Nanobody Mutations at the Surface of a YdcF Family Protein

The starting design was a nanobody directed at a YdcF family protein from Acetobacteraceae.

Target sequence: MAVIAVKDIRTTPELSDVAVIFGTAVTAEGEPRWALRERLKTGLSLWKNKKATVLMVSGAIEKKNHNQDEAQIMAHWLEKEGVPAQAIMIDSHGNNTWCTAQNTARFFPHRRLIVVTQWFHVARARWALSQFDFQHISAAYPRHFKIIEIWYLFREAIAWPAYMLLK

Starting nanobody: QVQLQESGGGLVQAGGSLRLSCAASGTDFIVNAMGWYRQAPGKEREFVATITRDGRTKYADSVKGRFTISRDNAKNTVYLQMNSLKPEDTAVYYCAVWLVLDPDYPYWGQGTQVTVSS

The two are predicted to dock like this:
Amino acid sequence: MAVIAVKDIRTTPELSDVAVIFGTAVTAEGEPRWALRERLKTGLSLWKNKKATVLMVSGAIEKKNHNQDEAQIMAHWLEKEGVPAQAIMIDSHGNNTWCTAQNTARFFPHRRLIVVTQWFHVARARWALSQFDFQHISAAYPRHFKIIEIWYLFREAIAWPAYMLLK
Amino acid sequence: QVQLQESGGGLVQAGGSLRLSCAASGTDFIVNAMGWYRQAPGKEREFVATITRDGRTKYADSVKGRFTISRDNAKNTVYLQMNSLKPEDTAVYYCAVWLVLDPDYPYWGQGTQVTVSS
Repeated sequence: MAVIAVKDIRTTPELSDVAVIFGTAVTAEGEPRWALRERLKTGLSLWKNKKATVLMVSGAIEKKNHNQDEAQIMAHWLEKEGVPAQAIMIDSHGNNTWCTAQNTARFFPHRRLIVVTQWFHVARARWALSQFDFQHISAAYPRHFKIIEIWYLFREAIAWPAYMLLK
Repeated sequence: QVQLQESGGGLVQAGGSLRLSCAASGTDFIVNAMGWYRQAPGKEREFVATITRDGRTKYADSVKGRFTISRDNAKNTVYLQMNSLKPEDTAVYYCAVWLVLDPDYPYWGQGTQVTVSS
């Protein structure tokens, strides 16, 4: 548990082709909740600083998100912040970390990637992408910390063995 | 390497309709945004319409309500339905295609002439 979390905390973003922003919760009104907004701000900063030229936004359309397209909400937010639409690649079928990795490999085979998600998720996201022959995967995560994220670290540690077996 | 094939231009009376098509073909590319620009004689190329991969559209004010852009992602083809054509719509219409990893520089078609007579 701590070994995986410590390793991923020390990763930094490297010059890449694509920043892959993993989706999470949205409101019933179609707005990013705090965690997603922090991911979007992180990805926006990478684009503004030329660390990636393309932003991939990956999310799902599920009943738990009020049947809203998370990826489209993410794209809309980035466009309002000045990212041109042609620099945004939308994946509306990123139902889980593995699906996002699979779709990323379909759209951007062999490209250099930056994974953008919360720190407690980085290890699993990088591992999933590494299974699709990506050789250069760095990470960027929001620097804000909440107590609930300790619980998410615990969940990641429990889920890791099952995730590797079940893919 | 992307090749663009435009079609659908021609001569039409004012008030008439035309449908332009542009198909992108080639190997080892993924199309993101597609669109149309036009250039009338003696003028600079101007924006007409764009459509993203997920279907979001944008139109120049001069064509809004009369032109409709659409695309077929399986065929990498963009369409421009032009209704209620006016003589001032006379121009060479150019297809523009943005590849996913080249967002700053579209690929341009050769252009198709649209002429609207009074």

Residues are numbered sequentially along each chain, not by an antibody scheme. Every structure and outcome described here was computed, and none was measured.

All three binder loops met the target. In CDR1, Ile30 rested on target Phe107, Ala33 touched Gln86, and Asn32 hydrogen-bonded to the backbone of Gln86 and Ile88. In CDR2, Arg53 and Asp54 lay against target Met89 and Ile90, while Arg56 formed a salt bridge with Glu79. In CDR3, Trp98 and Pro103 met target Gln86, and Val100 and Leu101 met Phe108. All mutations below are in the binder.

Mutant 1. The Arg53→Phe variant showed reduced predicted binding. Arginine had leaned on target Met89, but phenylalanine could not be placed reliably, so no new contacts explained the loss. The starting design remained the running best.

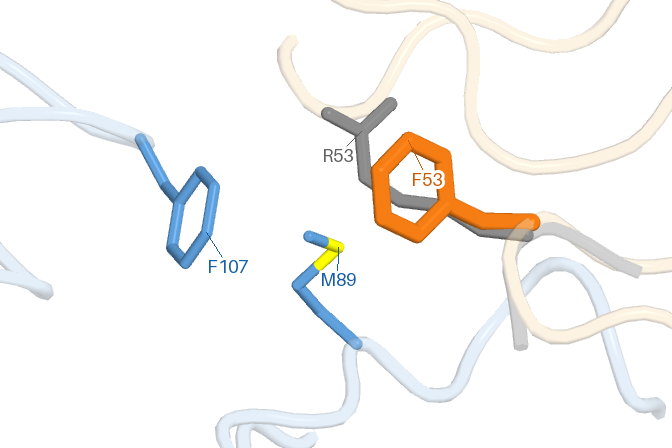
Arg53→Phe near target Met89 and Phe107, with the old side chain gray, the new one orange and target residues blue. Only one of the repeated predictions is pictured each time, with dashes for its possible hydrogen bonds; only those that persist from model to model count as bonds in the text.

Mutant 2. Swapping in Val100→Leu gave a stronger predicted binder. Valine had touched only target Phe108, whereas leucine also reached Met89 and Phe107, and binder Arg56 gained contact with Ile90. One extra carbon probably let the side chain cover more of this hydrophobic patch. Leu100 was carried forward.

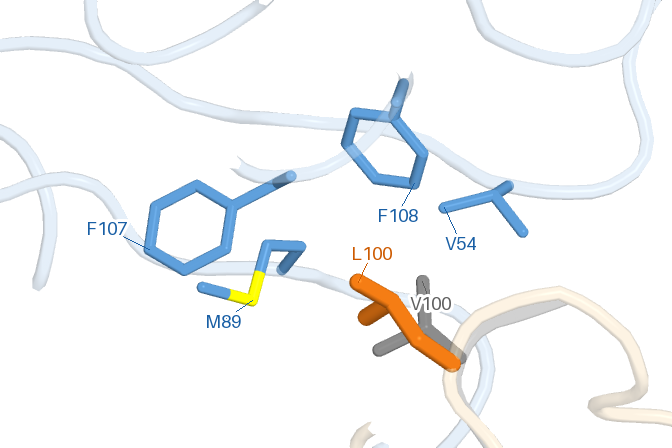
Val100→Leu with target Val54, Met89, Phe107 and Phe108.

Mutant 3. When Thr52→Val, Arg53→His, Asp54→Lys and Arg56→Leu were modeled together, the complex was greatly destabilized. In the running best, Thr52 had touched target Ala85, Asp54 had hydrogen-bonded to Gln72, and Arg56 had paired with Glu79. None of the replacements had a trustworthy position. Rewriting so much of CDR2's polar chemistry may have unseated the loop, but no single mutation could be blamed.

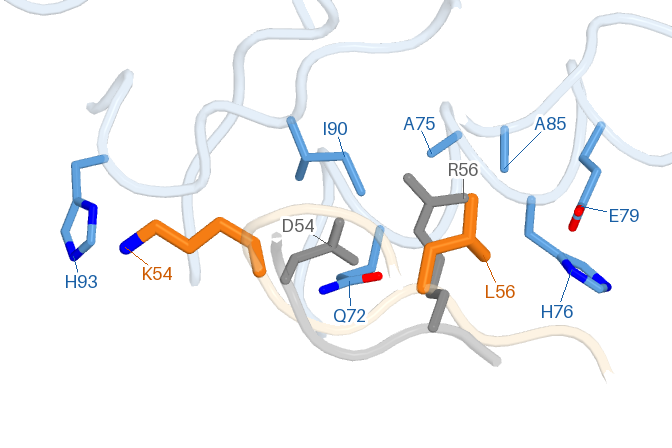
Arg56→Leu and Asp54→Lys near target Gln72, His76, Glu79 and Ile90.

Mutant 4. Following Leu101→Met, the nanobody was predicted to bind more strongly. Methionine preserved leucine's contacts with target Phe108 and Arg111 and added Asp17, Val18 and Val54. Its longer, unbranched side chain probably reached surface that leucine could not. Met101 joined the running best.

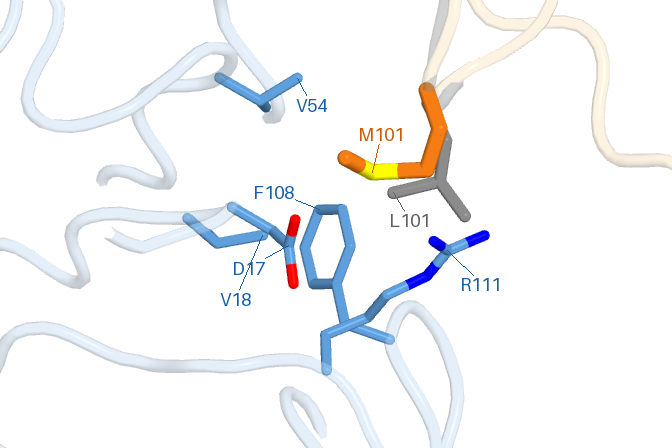
Leu101→Met among target Asp17, Val18, Val54, Phe108 and Arg111.

Mutant 5. On this prediction, Ile30→Val, Thr52→Leu, Arg53→Ala and Arg56→Val together made binding far weaker. The original residues had engaged target Phe107, Ala85, Met89 and Glu79, respectively, and the placement of their replacements was uncertain. Three side chains shrank and two positions lost polar groups, but these effects could not be separated.

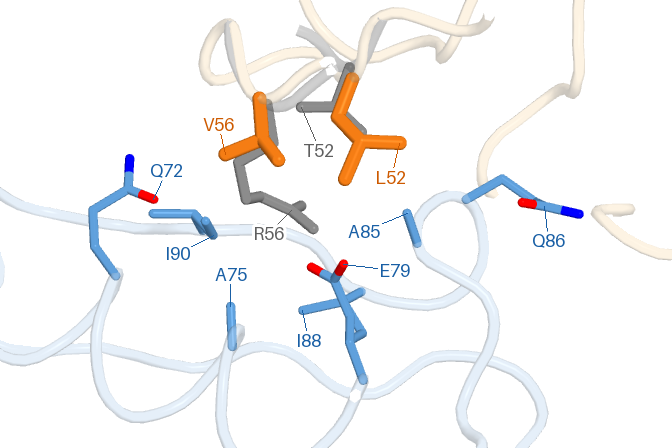
Arg56→Val and Thr52→Leu, overlaid on the earlier design's pose, near target Glu79, Ala85 and Ile90.

Mutant 6. After Ala33→Leu, Arg53→Phe, Asp54→Ser and Asp102→Glu, the predicted affinity was higher. Leu33 added target Ala85 to its Gln86 contact, and Phe53 reached Phe107 as well as Met89. Ser54 preserved the hydrogen bond to Gln72, position 102 still made no lasting contact, and binder Arg56 gained a hydrogen bond to target His76. Broader hydrophobic packing was a plausible cause, though no mutation was isolated. Arg53→Phe had fared poorly in mutant 1, so its effect may depend on its surroundings. All four were kept.

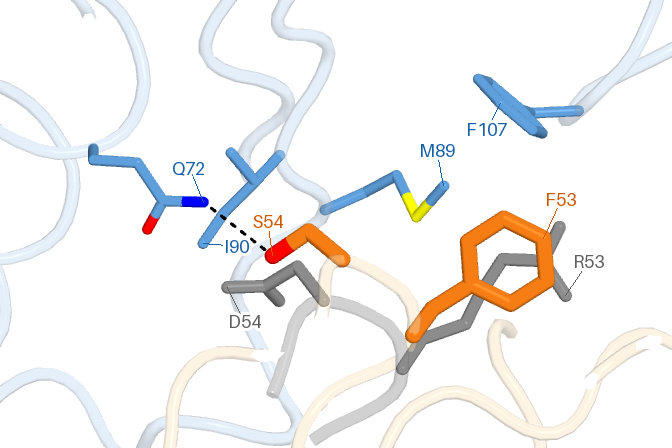
Asp54→Ser and Arg53→Phe with target Gln72, Met89, Ile90 and Phe107.

Mutant 7. The Phe29→Ile variant showed essentially unchanged predicted binding. Neither side chain at this CDR1 position made steady contact with the target, so exchanging one hydrophobic group for another apparently mattered little. Phe29 stayed.

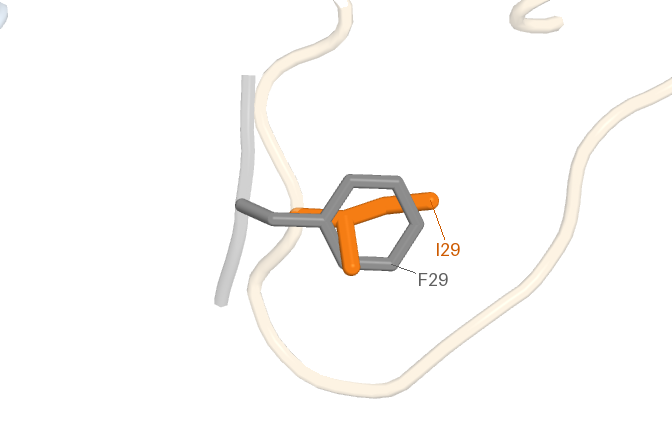
Phe29→Ile, with no target residue close enough to draw.

Mutant 8. Swapping in Phe53→Ile left a weaker predicted binder. Isoleucine still touched target Met89 but no longer reached Phe107. A compact, branched side chain probably covered this surface less well than a broad ring, and Phe53 was retained.

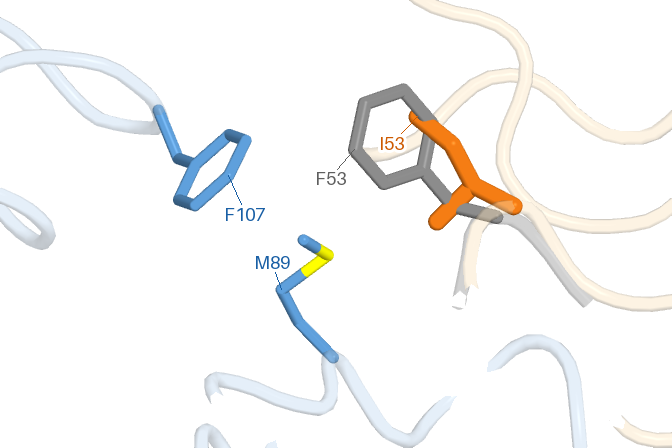
Phe53→Ile beside target Met89 and Phe107.

Mutant 9. When Phe29→Gln was modeled, the complex was stabilized. Glutamine, like phenylalanine, made no steady target contact. Elsewhere, binder Arg56 gained a hydrogen bond to target Gln72, while Phe53 lost touch with Phe107. These distant shifts did not clearly explain the gain. Gln29 was carried forward.

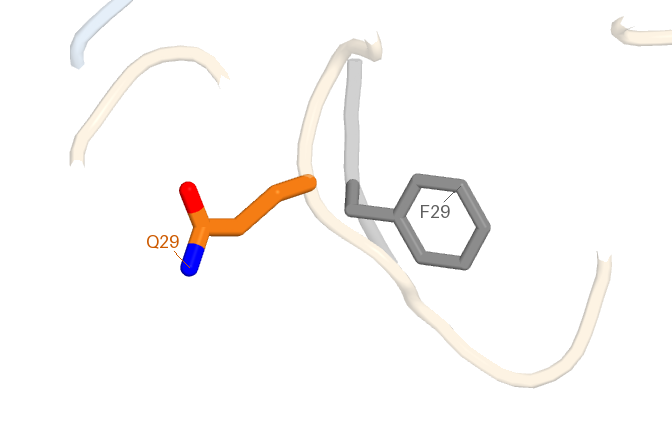
Phe29→Gln, with no target residue near enough to show.

Mutant 10. Following Pro103→Leu, the nanobody was predicted to bind much more weakly. Proline had nestled against target Thr53, Val54, Gln86 and Ala87, with a backbone hydrogen bond to Gln86. Leucine lost that bond and the Val54 contact, although binder Phe53 regained Phe107. Proline's ring restricts the backbone, so it probably held CDR3 in a shape that fitted here.

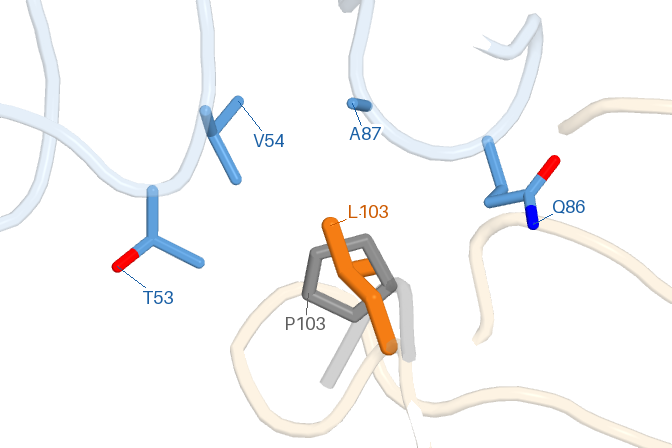
Pro103→Leu with target Thr53, Val54, Gln86 and Ala87.

Mutant 11. On this prediction, combining Gln29→Tyr, Ser54→Gly, Leu100→Ile and Met101→Leu made binding weaker. Tyr29 only grazed target Arg111, and Gly54 lacked serine's hydrogen bond to Gln72, which binder Arg56 also lost. Ile100 gave up target Phe107, though binder Phe53 regained it, and Leu101 gave up Asp17, Val18 and Val54. Reversing mutant 4 probably contributed, but the blame could not be apportioned.

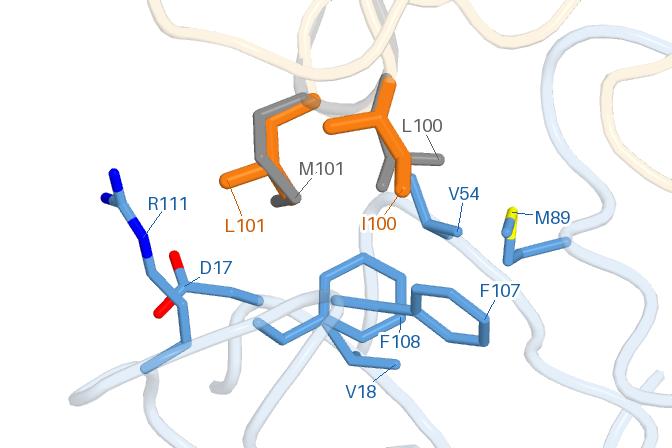
Met101→Leu and Leu100→Ile with target Val18, Val54, Met89, Phe107 and Phe108.

Mutant 12. After Thr52→Gln, the computed affinity was higher. Threonine had only brushed target Ala85. Glutamine lay against it and hydrogen-bonded to the backbone of both Ala85 and Ile88, while binder Leu33 regained contact with Ala85. The longer side chain apparently delivered an amide to backbone groups beyond threonine's reach. This became the running best.

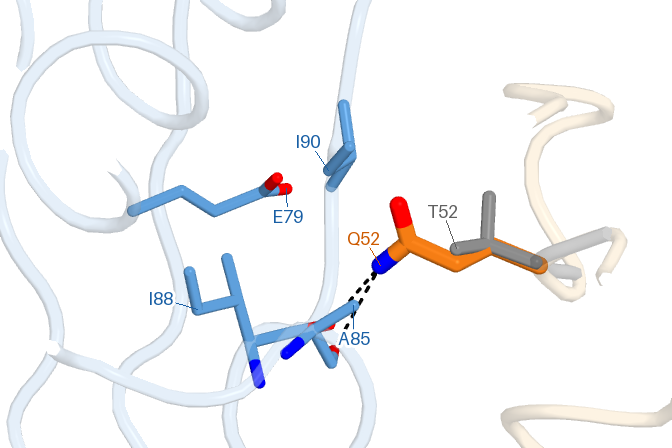
Thr52→Gln near target Glu79, Ala85, Ile88 and Ile90.

Mutant 13. The Arg56→His variant showed about the same predicted binding. Histidine kept the hydrogen bond to target Gln72 and the Ile90 contact, but lost His76 and the Glu79 salt bridge, and binder Gln52 stopped packing against Ala85. The salt bridge may have been worth little, as is common for solvent-exposed charge pairs. Arg56 stayed.

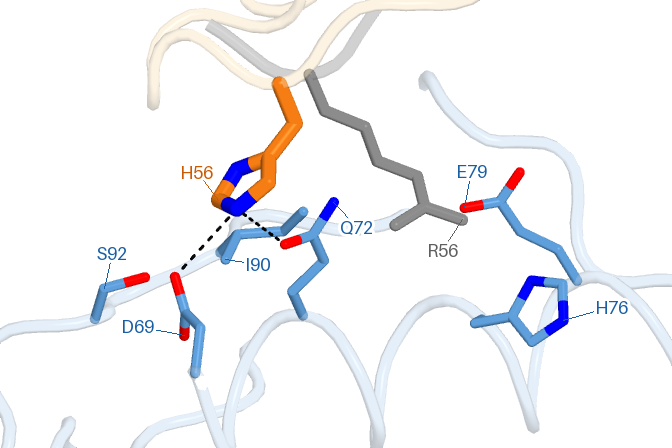
Arg56→His near target Gln72, His76, Glu79 and Ile90.

Mutant 14. Swapping in Trp98→Ile produced a weaker predicted binder. Both residues touched target Gln86, but with isoleucine, binder Leu33 lost Ala85 and Arg56 lost Ile90. The large indole ring may have both covered Gln86 better and supported the neighboring loops. Trp98 was retained.

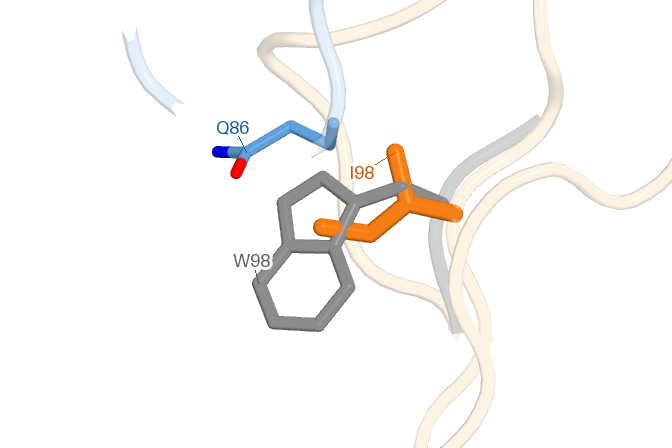
Trp98→Ile beside target Gln86.

Mutant 15. When Phe53→Ala was modeled, the complex was destabilized. Phenylalanine had rested on target Met89, whereas alanine made no lasting contact. Together with mutant 8, this suggested that the position needed a large side chain.

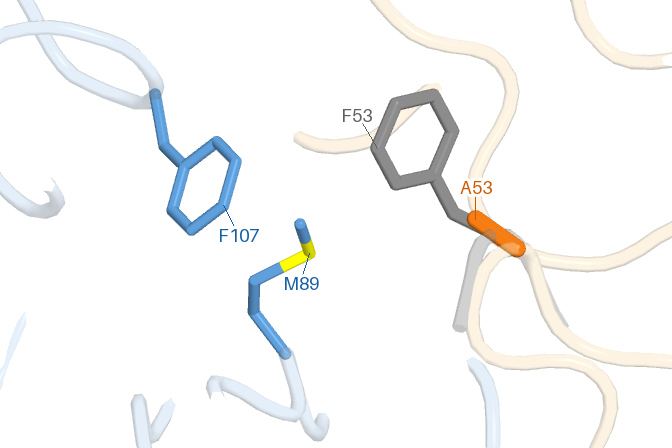
Phe53→Ala near target Met89 and Phe107.

Mutant 16. Following Arg56→Ile, the nanobody was predicted to bind about as strongly as before. Isoleucine merely leaned on target Gln72, giving up arginine's hydrogen bond, salt bridge and other contacts. Binder Leu33 and Gln52 also lost Ala85, although Gln52 still bonded to Ile88. The contacts did not explain why so many losses cost so little, but position 56 again looked tolerant. The running best was unchanged.

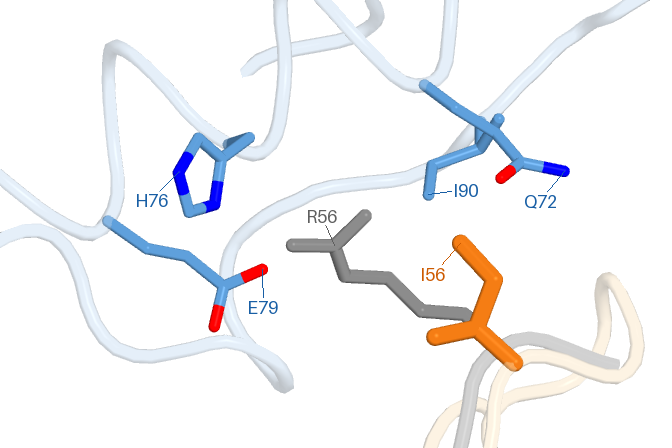
Arg56→Ile with target Gln72, His76, Glu79 and Ile90.

Mutant 17. On this prediction, Leu33→Ile made binding weaker. Isoleucine still touched target Ala85 and Gln86, but binder Gln52 lost its packing and both hydrogen bonds to the target backbone. Branching closer to the main chain may have crowded Gln52 out of position. Leu33 stayed.

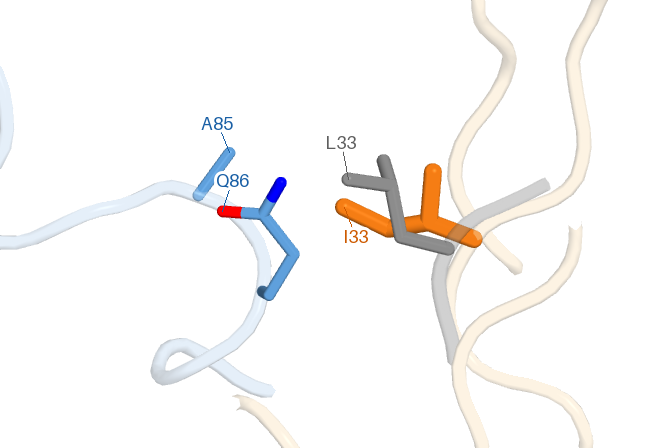
Leu33→Ile beside target Ala85 and Gln86.

The best design overall was mutant 12, which had a confidently modeled interface and was predicted to bind far better than the start. It carried Phe29→Gln, Ala33→Leu, Thr52→Gln, Arg53→Phe, Asp54→Ser, Val100→Leu, Leu101→Met and Asp102→Glu.

Final nanobody: QVQLQESGGGLVQAGGSLRLSCAASGTDQIVNLMGWYRQAPGKEREFVATIQFSGRTKYADSVKGRFTISRDNAKNTVYLQMNSLKPEDTAVYYCAVWLLMEPDYPYWGQGTQVTVSS

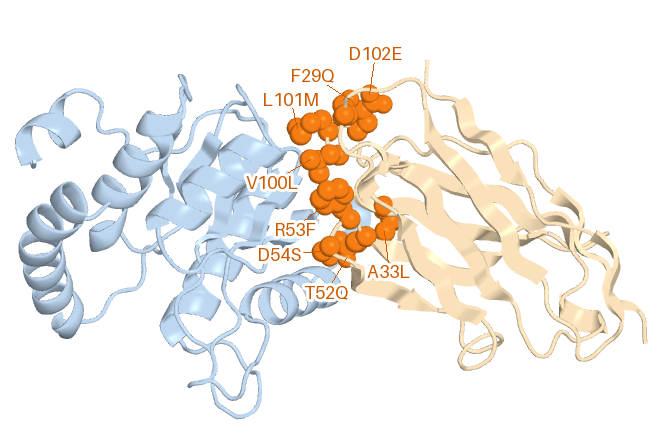
The whole final complex, with the target pale blue, the binder pale orange and side chains that differ from the start as orange spheres.

Taken together, the predictions favored hydrophobic side chains with enough reach over the target's Met89, Phe107 and Phe108. That meant leucine at binder position 100, flexible methionine at 101 extending to target Val18 and Val54, and, in the later designs, phenylalanine at 53. Along target Ala85 to Ile88, they favored amides bonding to the backbone, supplied by binder Gln52 and by Asn32, which was never varied. Around target Gln86, they favored binder Leu33, bulky Trp98 and rigid Pro103. Binder position 56 tolerated histidine or isoleucine, and position 29 did best with glutamine for unclear reasons. The predictions argued against replacing Pro103 with leucine, shrinking residues 53 or 98, placing β-branched isoleucine at 33, and combining several CDR2 changes that stripped the polar groups from both 52 and 56.